# Mutating a nanobody against a COQ10 START domain protein

Our target is the Coenzyme Q-binding protein COQ10 START domain-containing protein: MLQVFERSQDFQADPESILTLINDFESYKTFLPGCLDSKKLSADSDPFVRGLLVFGFLSNTYEFESANQTDGYNVKIDQITGPFSIFSASWKLRSLESGATNVLFQASFQLPFFLKIFARQGVVDAMGEKFLNAFAGQLSK

Our binder starts as this nanobody, with residues numbered sequentially along each chain: QVQLVESGGGLVQAEGSLRLSCLVSGDALDAFIMGWYRQAPGKQREFVARIIFDVDKEYADSVRGRFTISKDNSKKTLYLQMGSLQPEDTAVYYCRLDFARAYWGQGTQVTVSS

Modelled complex:
């Protein structure tokens, strides 16, 4: 079954700082919940920023490799390898006069059967909120 | 460093109640999955109950309707309220967190006499 998470939230940071963090795969292991390791795989000359994330759940580890395609204040995220049979996500940023940024994050994905305990919409929403709150928290440091 | 300290175990008569506590210290307050497992003598450790992302609760069939898992974030404590206890519930009960890695407490003994 396809899961969907969508959240619009104001971050207290400028859009350039938010874009920088979104593409800074090396830092993800320092602030994302459950992230054991993360690293950038792409060269600076590559058209996409690629990263590898390692997450741990229930004594297992899961690798997720993705590519970020940035166009202005929009970032599209695609899975290159990972546990999802379907995955698509995007960030859309809009400057506010207050100096904050409105952030729209959208994700749709399909979990494999062995991760079905995470497939309920309440769990998906809680995971997504923790993910976004981690980004917002990192930017306020 | 994550540390788990269980308490609340003891000897109780059948049909009695106990409340187990697991005090969580360190940086694991936002653990994805928190739960209780148990191991009776001569048996494998088995799942009892878990809370998933502070939203969903799951229970083993053998305890459903009798046990309630809960969490108090202000006290950094995970609870297992055990009611209608039977001798078959006798075991060492372990607290478990999943925050990047799995963490286990040392366990607390629950003994249910007939």
């Amino acid at each position: 079954m396809l899961q969907v998470f969508e959240r619009s939230q104001d971050f207290q940071a400028d859009p350039e700082s938010i874009l920088t963090l979104i593409n800074d795969f090396e830092s993800y292991k320092t602030f994302l919940p459950g992230c054991l390791d993360s690293k950038k795989l792409s060269a600076d000359s590559d058209p996409f920023v690629r990263g590898l994330l390692v997450f741990g759940f229930l004594s297992n580890t899961y690798e997720f490799e993705s590519a970020n395609q940035t166009d202005g204040y929009n970032v599209k995220i695609d899975q290159i390898t990972g546990p999802f049979s379907i995955f698509s996500a995007s960030w859309k940023l809009r400057s506010l006069e207050s100096g904050a940024t409105n952030v729209l994050f959208q994700a749709s994905f399909q979990l494999p059967f062995f991760l079905k305990i995470f497939a309920r919409q309440g769990v998906v929403d809680a995971m997504g909120e923790k993910f976004l709150n981690a980004f917002a928290g990192q930017l306020s440091k | 460093q994550v540390q788990l300290v269980e308490s609340g175990g003891g000897l109780v008569q059948a049909e009695g109640s106990l409340r187990l506590s697991c005090l969580v210290s360190g940086d694991a307050l936002d653990a994805f999955i928190m739960g209780w497992y148990r191991q009776a003598p001569g048996k494998q450790r088995e799942f009892v109950a878990r809370i998933i992302f502070d939203v969903d609760k799951e229970y083993a069939d053998s305890v459903r309707g009798r046990f309630t898992i809960s969490k108090d974030n202000s006290k950094k404590t995970l609870y297992l309220q055990m009611g209608s206890l039977q001798p078959e519930d006798t075991a060492v009960y372990y607290c478990r967190l999943d925050f990047a890695r799995a963490y286990w407490g040392q366990g607390t003994q629950v003994t249910v006499s007939s």

Every structure and binding effect here is inferred by computation, and none is measured.

Trial 1. Once I52→K and F53→Y enter the binder's CDR2, the predicted interaction weakens. Neither this variant nor the starting design can be placed reliably on the target, so contacts cannot tell us why. The starting design remains our parent sequence.

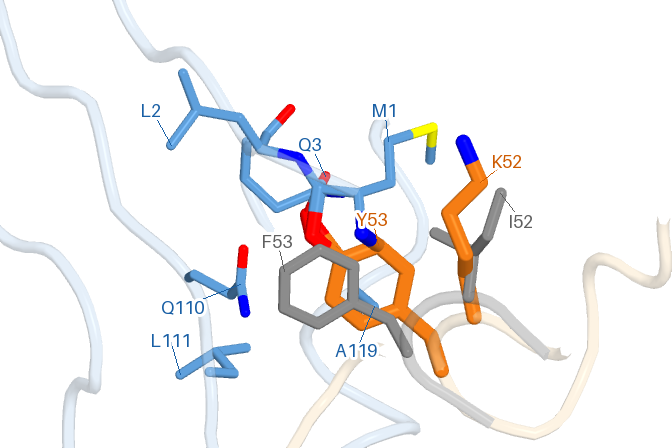
I52→K and F53→Y, with the old binder overlaid on the new pose, old side chains in gray, new ones in orange, and target residues including L2, Q110 and L111 in blue. These views use one predicted model apiece and draw its polar contacts as dashes; a bond that most other predictions lack is treated as absent in the text.

Trial 2. F53→V in CDR2 with F99→Y in CDR3: a far better binder than the parent sequence, by prediction. A well-defined pose appears, with V53 against the target's helical residues F118, V123, A126, M127 and K130. Binder Y99 rests on target L36 and makes backbone-to-backbone hydrogen bonds with target F57, S59 and N60. A compact valine may fit that largely nonpolar helical surface better than phenylalanine, though we cannot divide the credit. Both mutations carry forward.

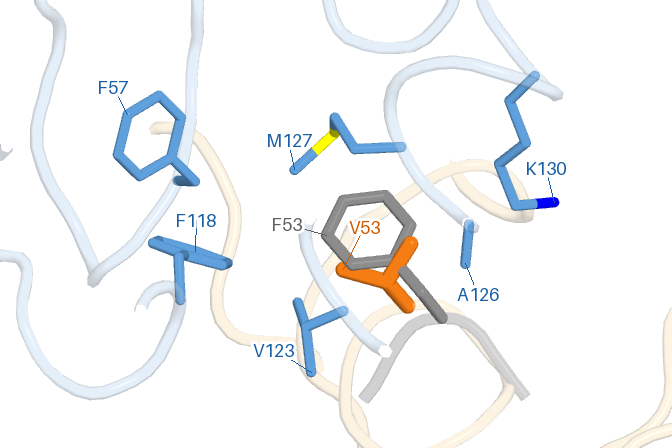
F53→V among target F118, V123, A126, M127 and K130.

Trial 3. The change is I33→L in CDR1 with K57→Y in CDR2, and the modelled hold is far looser. Leucine meets target L58, I117 and F118 just as isoleucine does, while binder position 57 finds no lasting partner either way. Elsewhere, binder D56 settles against target R120, but binder D30 leaves target P33, binder F32 leaves target F118, and binder D98 loses a hydrogen bond to target S59. Leucine's different branching may unsettle its neighbours. We keep neither mutation.

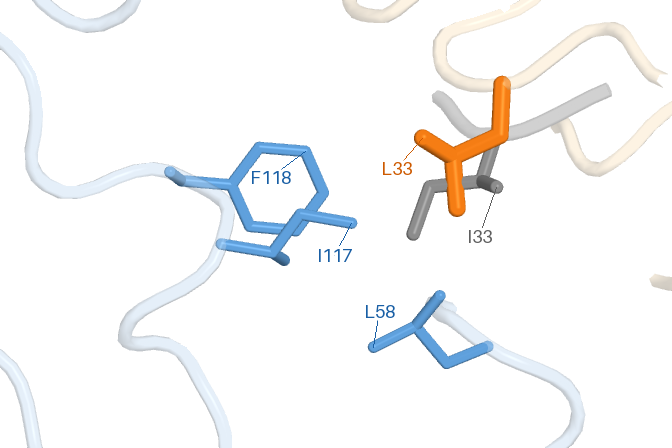
I33→L beside target L58, I117 and F118.

Trial 4. For the variant with D56→P and K57→Y, predicted affinity is higher than the parent sequence's. Binder position 56 trades its salt bridge with target R120 and its contact with target V123 for a backbone hydrogen bond to that arginine. Binder Y57 now lies against target I117, R120 and V123, hydrogen-bonding to the backbone of I117. Since tyrosine fails to engage in trial 3, proline may be shaping the loop to present it, although the absence of I33→L could also matter. Both mutations join the parent sequence.

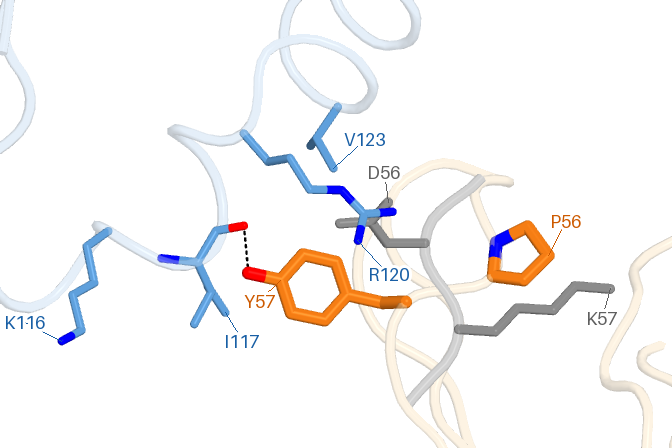
D56→P and K57→Y with target K116, I117, R120 and V123.

Trial 5. Once D98→G and Y99→W are introduced in CDR3, the computed interaction weakens sharply, and no reliable pose remains. In the parent sequence, D98 hydrogen-bonds to the backbone of target L58 and S59. Glycine has no side chain to offer that loop, though tryptophan's bulk could also hurt. We discard both.

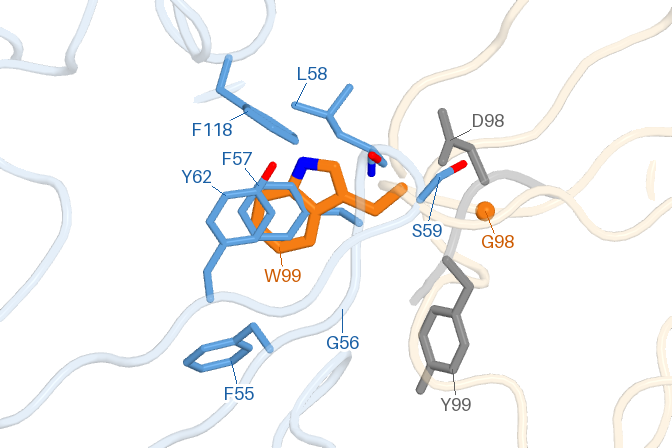
D98→G and Y99→W overlaid on the earlier pose, near target F57, L58 and S59.

Trial 6. P56→N with Y99→L: a poorer binder than the parent sequence, by prediction. Binder N56 hydrogen-bonds to target R120 and touches target V123. Binder L99 keeps the backbone bonds to target F57 and S59 but loses target L36 and N60, and CDR1 gives up some packing too. Those losses plausibly outweigh the gains, and the parent sequence stays.

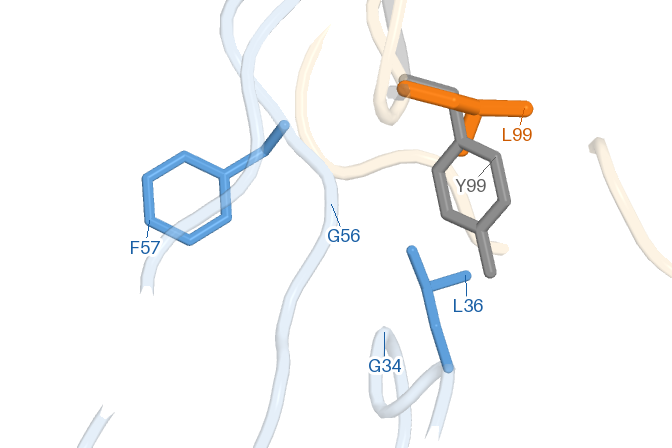
Y99→L with target G34, L36, G56 and F57.

Trial 7. The change is F32→W in CDR1 with D98→V, and the expected hold is far looser, with no dependable pose. In the parent sequence, F32 nestles among target P33, G34, F55, F57, F118, M127 and F131. Tryptophan may overfill that hydrophobic pocket, and valine's side chain cannot make aspartate's hydrogen bonds. Neither is kept.

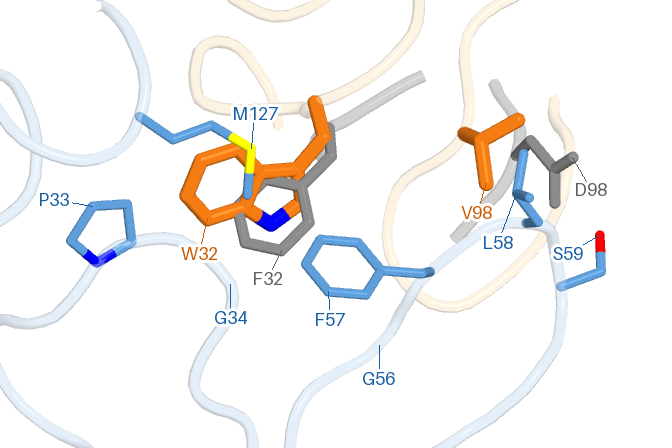
F32→W and D98→V with target P33, F57, L58, S59 and M127.

Trial 8. With D98→I and A100→H, computed affinity is much lower than the parent sequence's, and the binder's placement becomes uncertain. The original A100 bonds to target N60 through its backbone, as histidine could in principle, so suspicion falls more on the lost aspartate. We drop both.

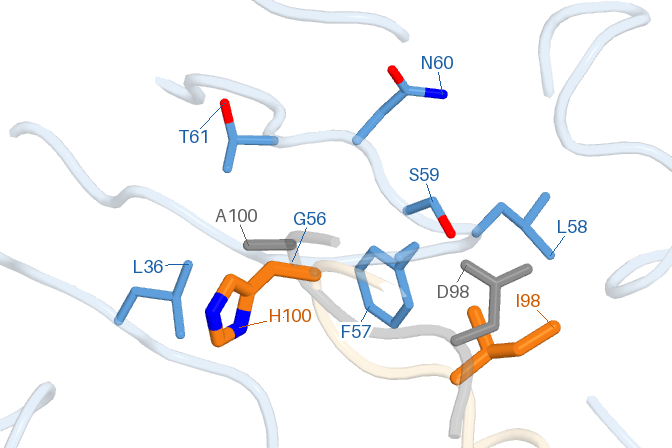
D98→I and A100→H with target L36, L58, S59 and N60.

Trial 9. Once Y57→I and D98→S go in, the predicted interaction weakens greatly, and the pose is unresolved. Serine is polar, but perhaps too short, or missing the charge, to replace aspartate at target L58 and S59. Isoleucine also removes the ring and hydroxyl that face target I117. The parent sequence stands.

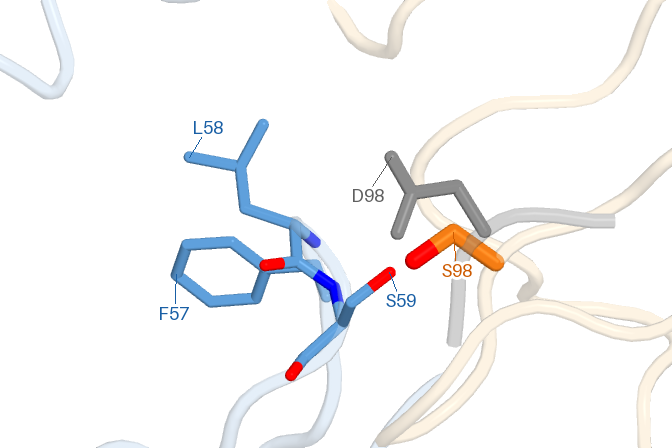
D98→S overlaid on the earlier pose, beside target F57, L58 and S59.

Trial 10. D98→F with Y99→Q: expected to be a far poorer binder than the parent sequence. We have no trustworthy pose to inspect, but the chemistry looks reversed: a nonpolar ring where the target's loop takes hydrogen bonds, and a polar amide where target L36 meets a ring. Both are set aside.

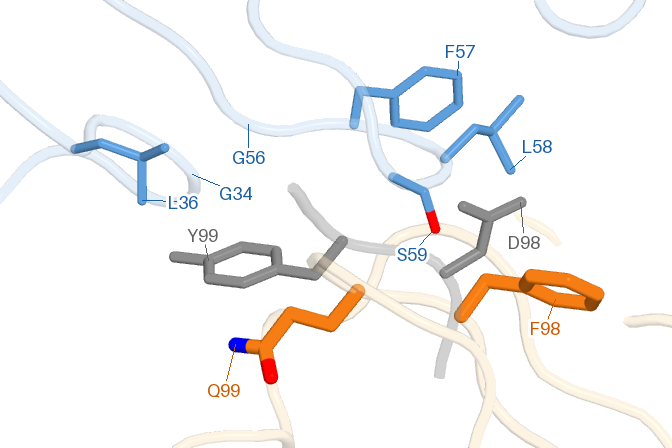
D98→F and Y99→Q with target L36, F57, L58 and S59.

Trial 11. The change is L29→F in CDR1 with R96→N and A100→S in CDR3, and the modelled hold is tighter. Binder position 29 has no stable target contact before or after, and position 96 merely loses a glancing touch on target S59. Binder S100 preserves the backbone bond to target N60, while binder Y99 gains contact with target G56. These small shifts do not clearly explain the improvement. All three mutations carry forward.

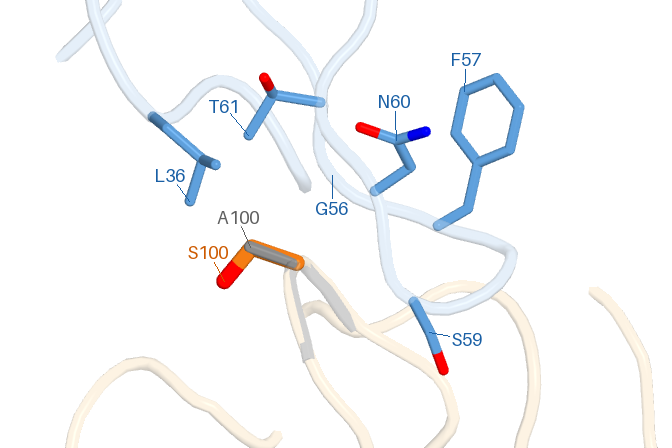
A100→S with target L36, G56, N60 and T61.

Trial 12. For D54→N with P56→D in CDR2, predicted affinity is far below the parent sequence's, and no convincing pose emerges. Neutral asparagine cannot maintain the salt bridge from binder D54 to target K130. Aspartate at binder position 56 is compatible with a clear pose in trial 2, so the lost bridge is the likelier cause. We keep the parent sequence.

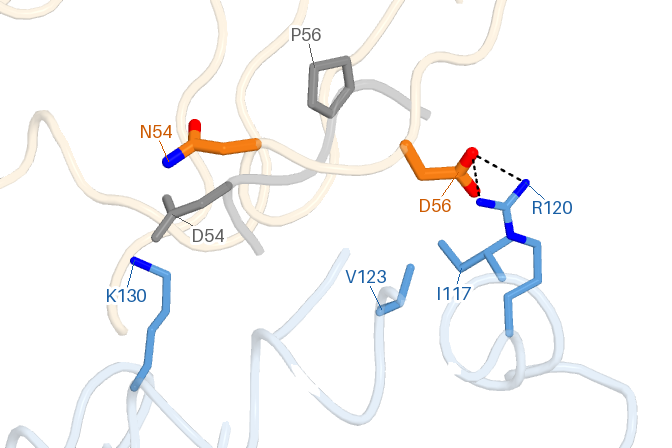
D54→N and P56→D with target I117, R120, V123 and K130.

Trial 13. Once F32→W and D98→G are introduced, the modelled interaction weakens severely, leaving no settled pose. As in trial 7, crowding in the target's pocket and lost hydrogen bonds to its loop are both plausible, and we cannot separate them. Neither mutation stays.

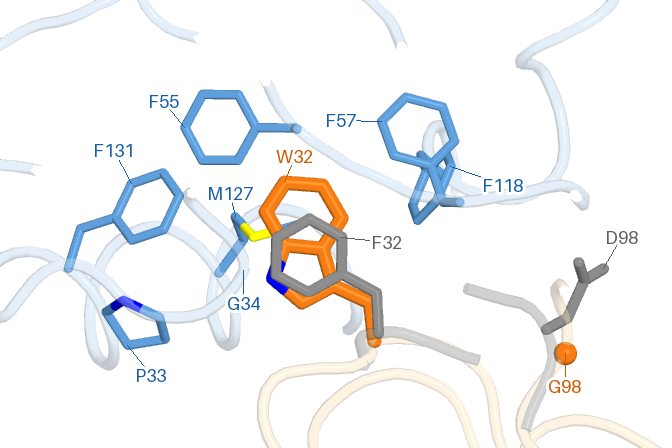
F32→W and D98→G overlaid on the earlier pose, with target F55, F57, F118, M127 and F131.

Trial 14. D30→Q with Y57→Q: a much poorer binder than the parent sequence, as computed. Binder position 30 swaps contact with target P33 for a hydrogen bond to the backbone of target G34. Binder Q57 still engages target R120 but loses target I117 and V123. Polar contacts apparently do not compensate for the lost packing, and we drop both.

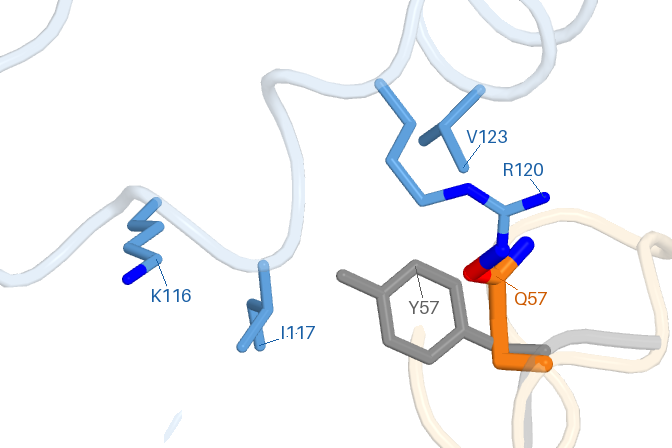
Y57→Q with target K116, I117, R120 and V123.

Trial 15. The change is D30→H with Y99→D, and the predicted hold is much looser. Binder H30 loses touch with target P33. Binder D99 no longer covers target L36 and G56, and its backbone bonds shift to target L58 and S59. Binder F32 also loses target F55 and F131, suggesting that the disturbance reaches the pocket. The parent sequence is unchanged.

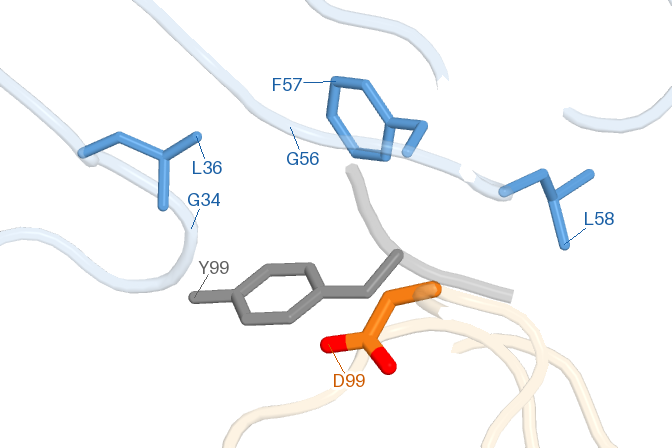
Y99→D with target L36, G56, F57 and L58.

Trial 16. With Y99→H and S100→H, expected affinity is similar to the parent sequence's. Both histidines lean on target L36, and between them they retain backbone bonds to target F57, S59 and N60. Their rings may together stand in for tyrosine. With no clear gain, we keep the parent sequence.

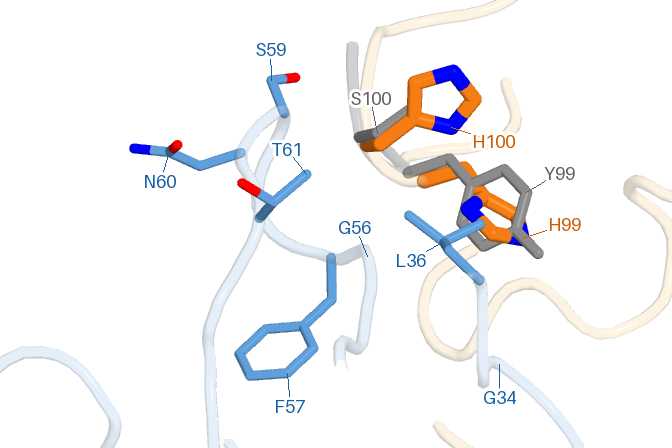
Y99→H and S100→H with target L36, F57, S59 and N60.

The best design is therefore that of trial 11, predicted to bind far better than the start. It carries L29→F, F53→V, D56→P, K57→Y, R96→N, F99→Y and A100→S.

Here is its sequence: QVQLVESGGGLVQAEGSLRLSCLVSGDAFDAFIMGWYRQAPGKQREFVARIIVDVPYEYADSVRGRFTISKDNSKKTLYLQMGSLQPEDTAVYYCNLDYSRAYWGQGTQVTVSS

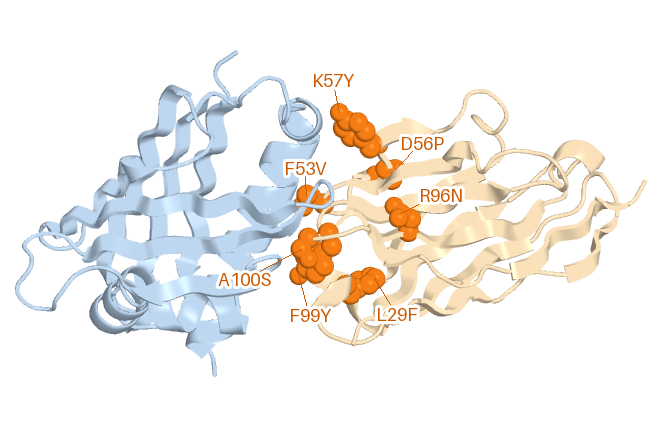
The whole final complex, with the target pale blue, the binder pale orange, and side chains that differ from the start as orange spheres.

So what does this target want? On its hydrophobic face, the predictions favor a binder with F32 in the aromatic pocket, I33 and I52 against target I117 and F118, and compact V53 on the helix. At the edge, they favor acidic D54 opposite target K130, and Y57, preceded by proline, across target I117, R120 and V123. In CDR3, they favor D98 hydrogen-bonding to the target's loop, backbone pairing through positions 99 and 100, and tyrosine or a pair of histidines over target L36.

Above all, the predictions argue against replacing binder D98, since every variant without it loses its defined pose. They also discourage enlarging F32, swapping I33 for leucine, neutralizing D54, or removing the rings at binder positions 57 and 99. Because the mutations always come in groups, each of these preferences remains an inference.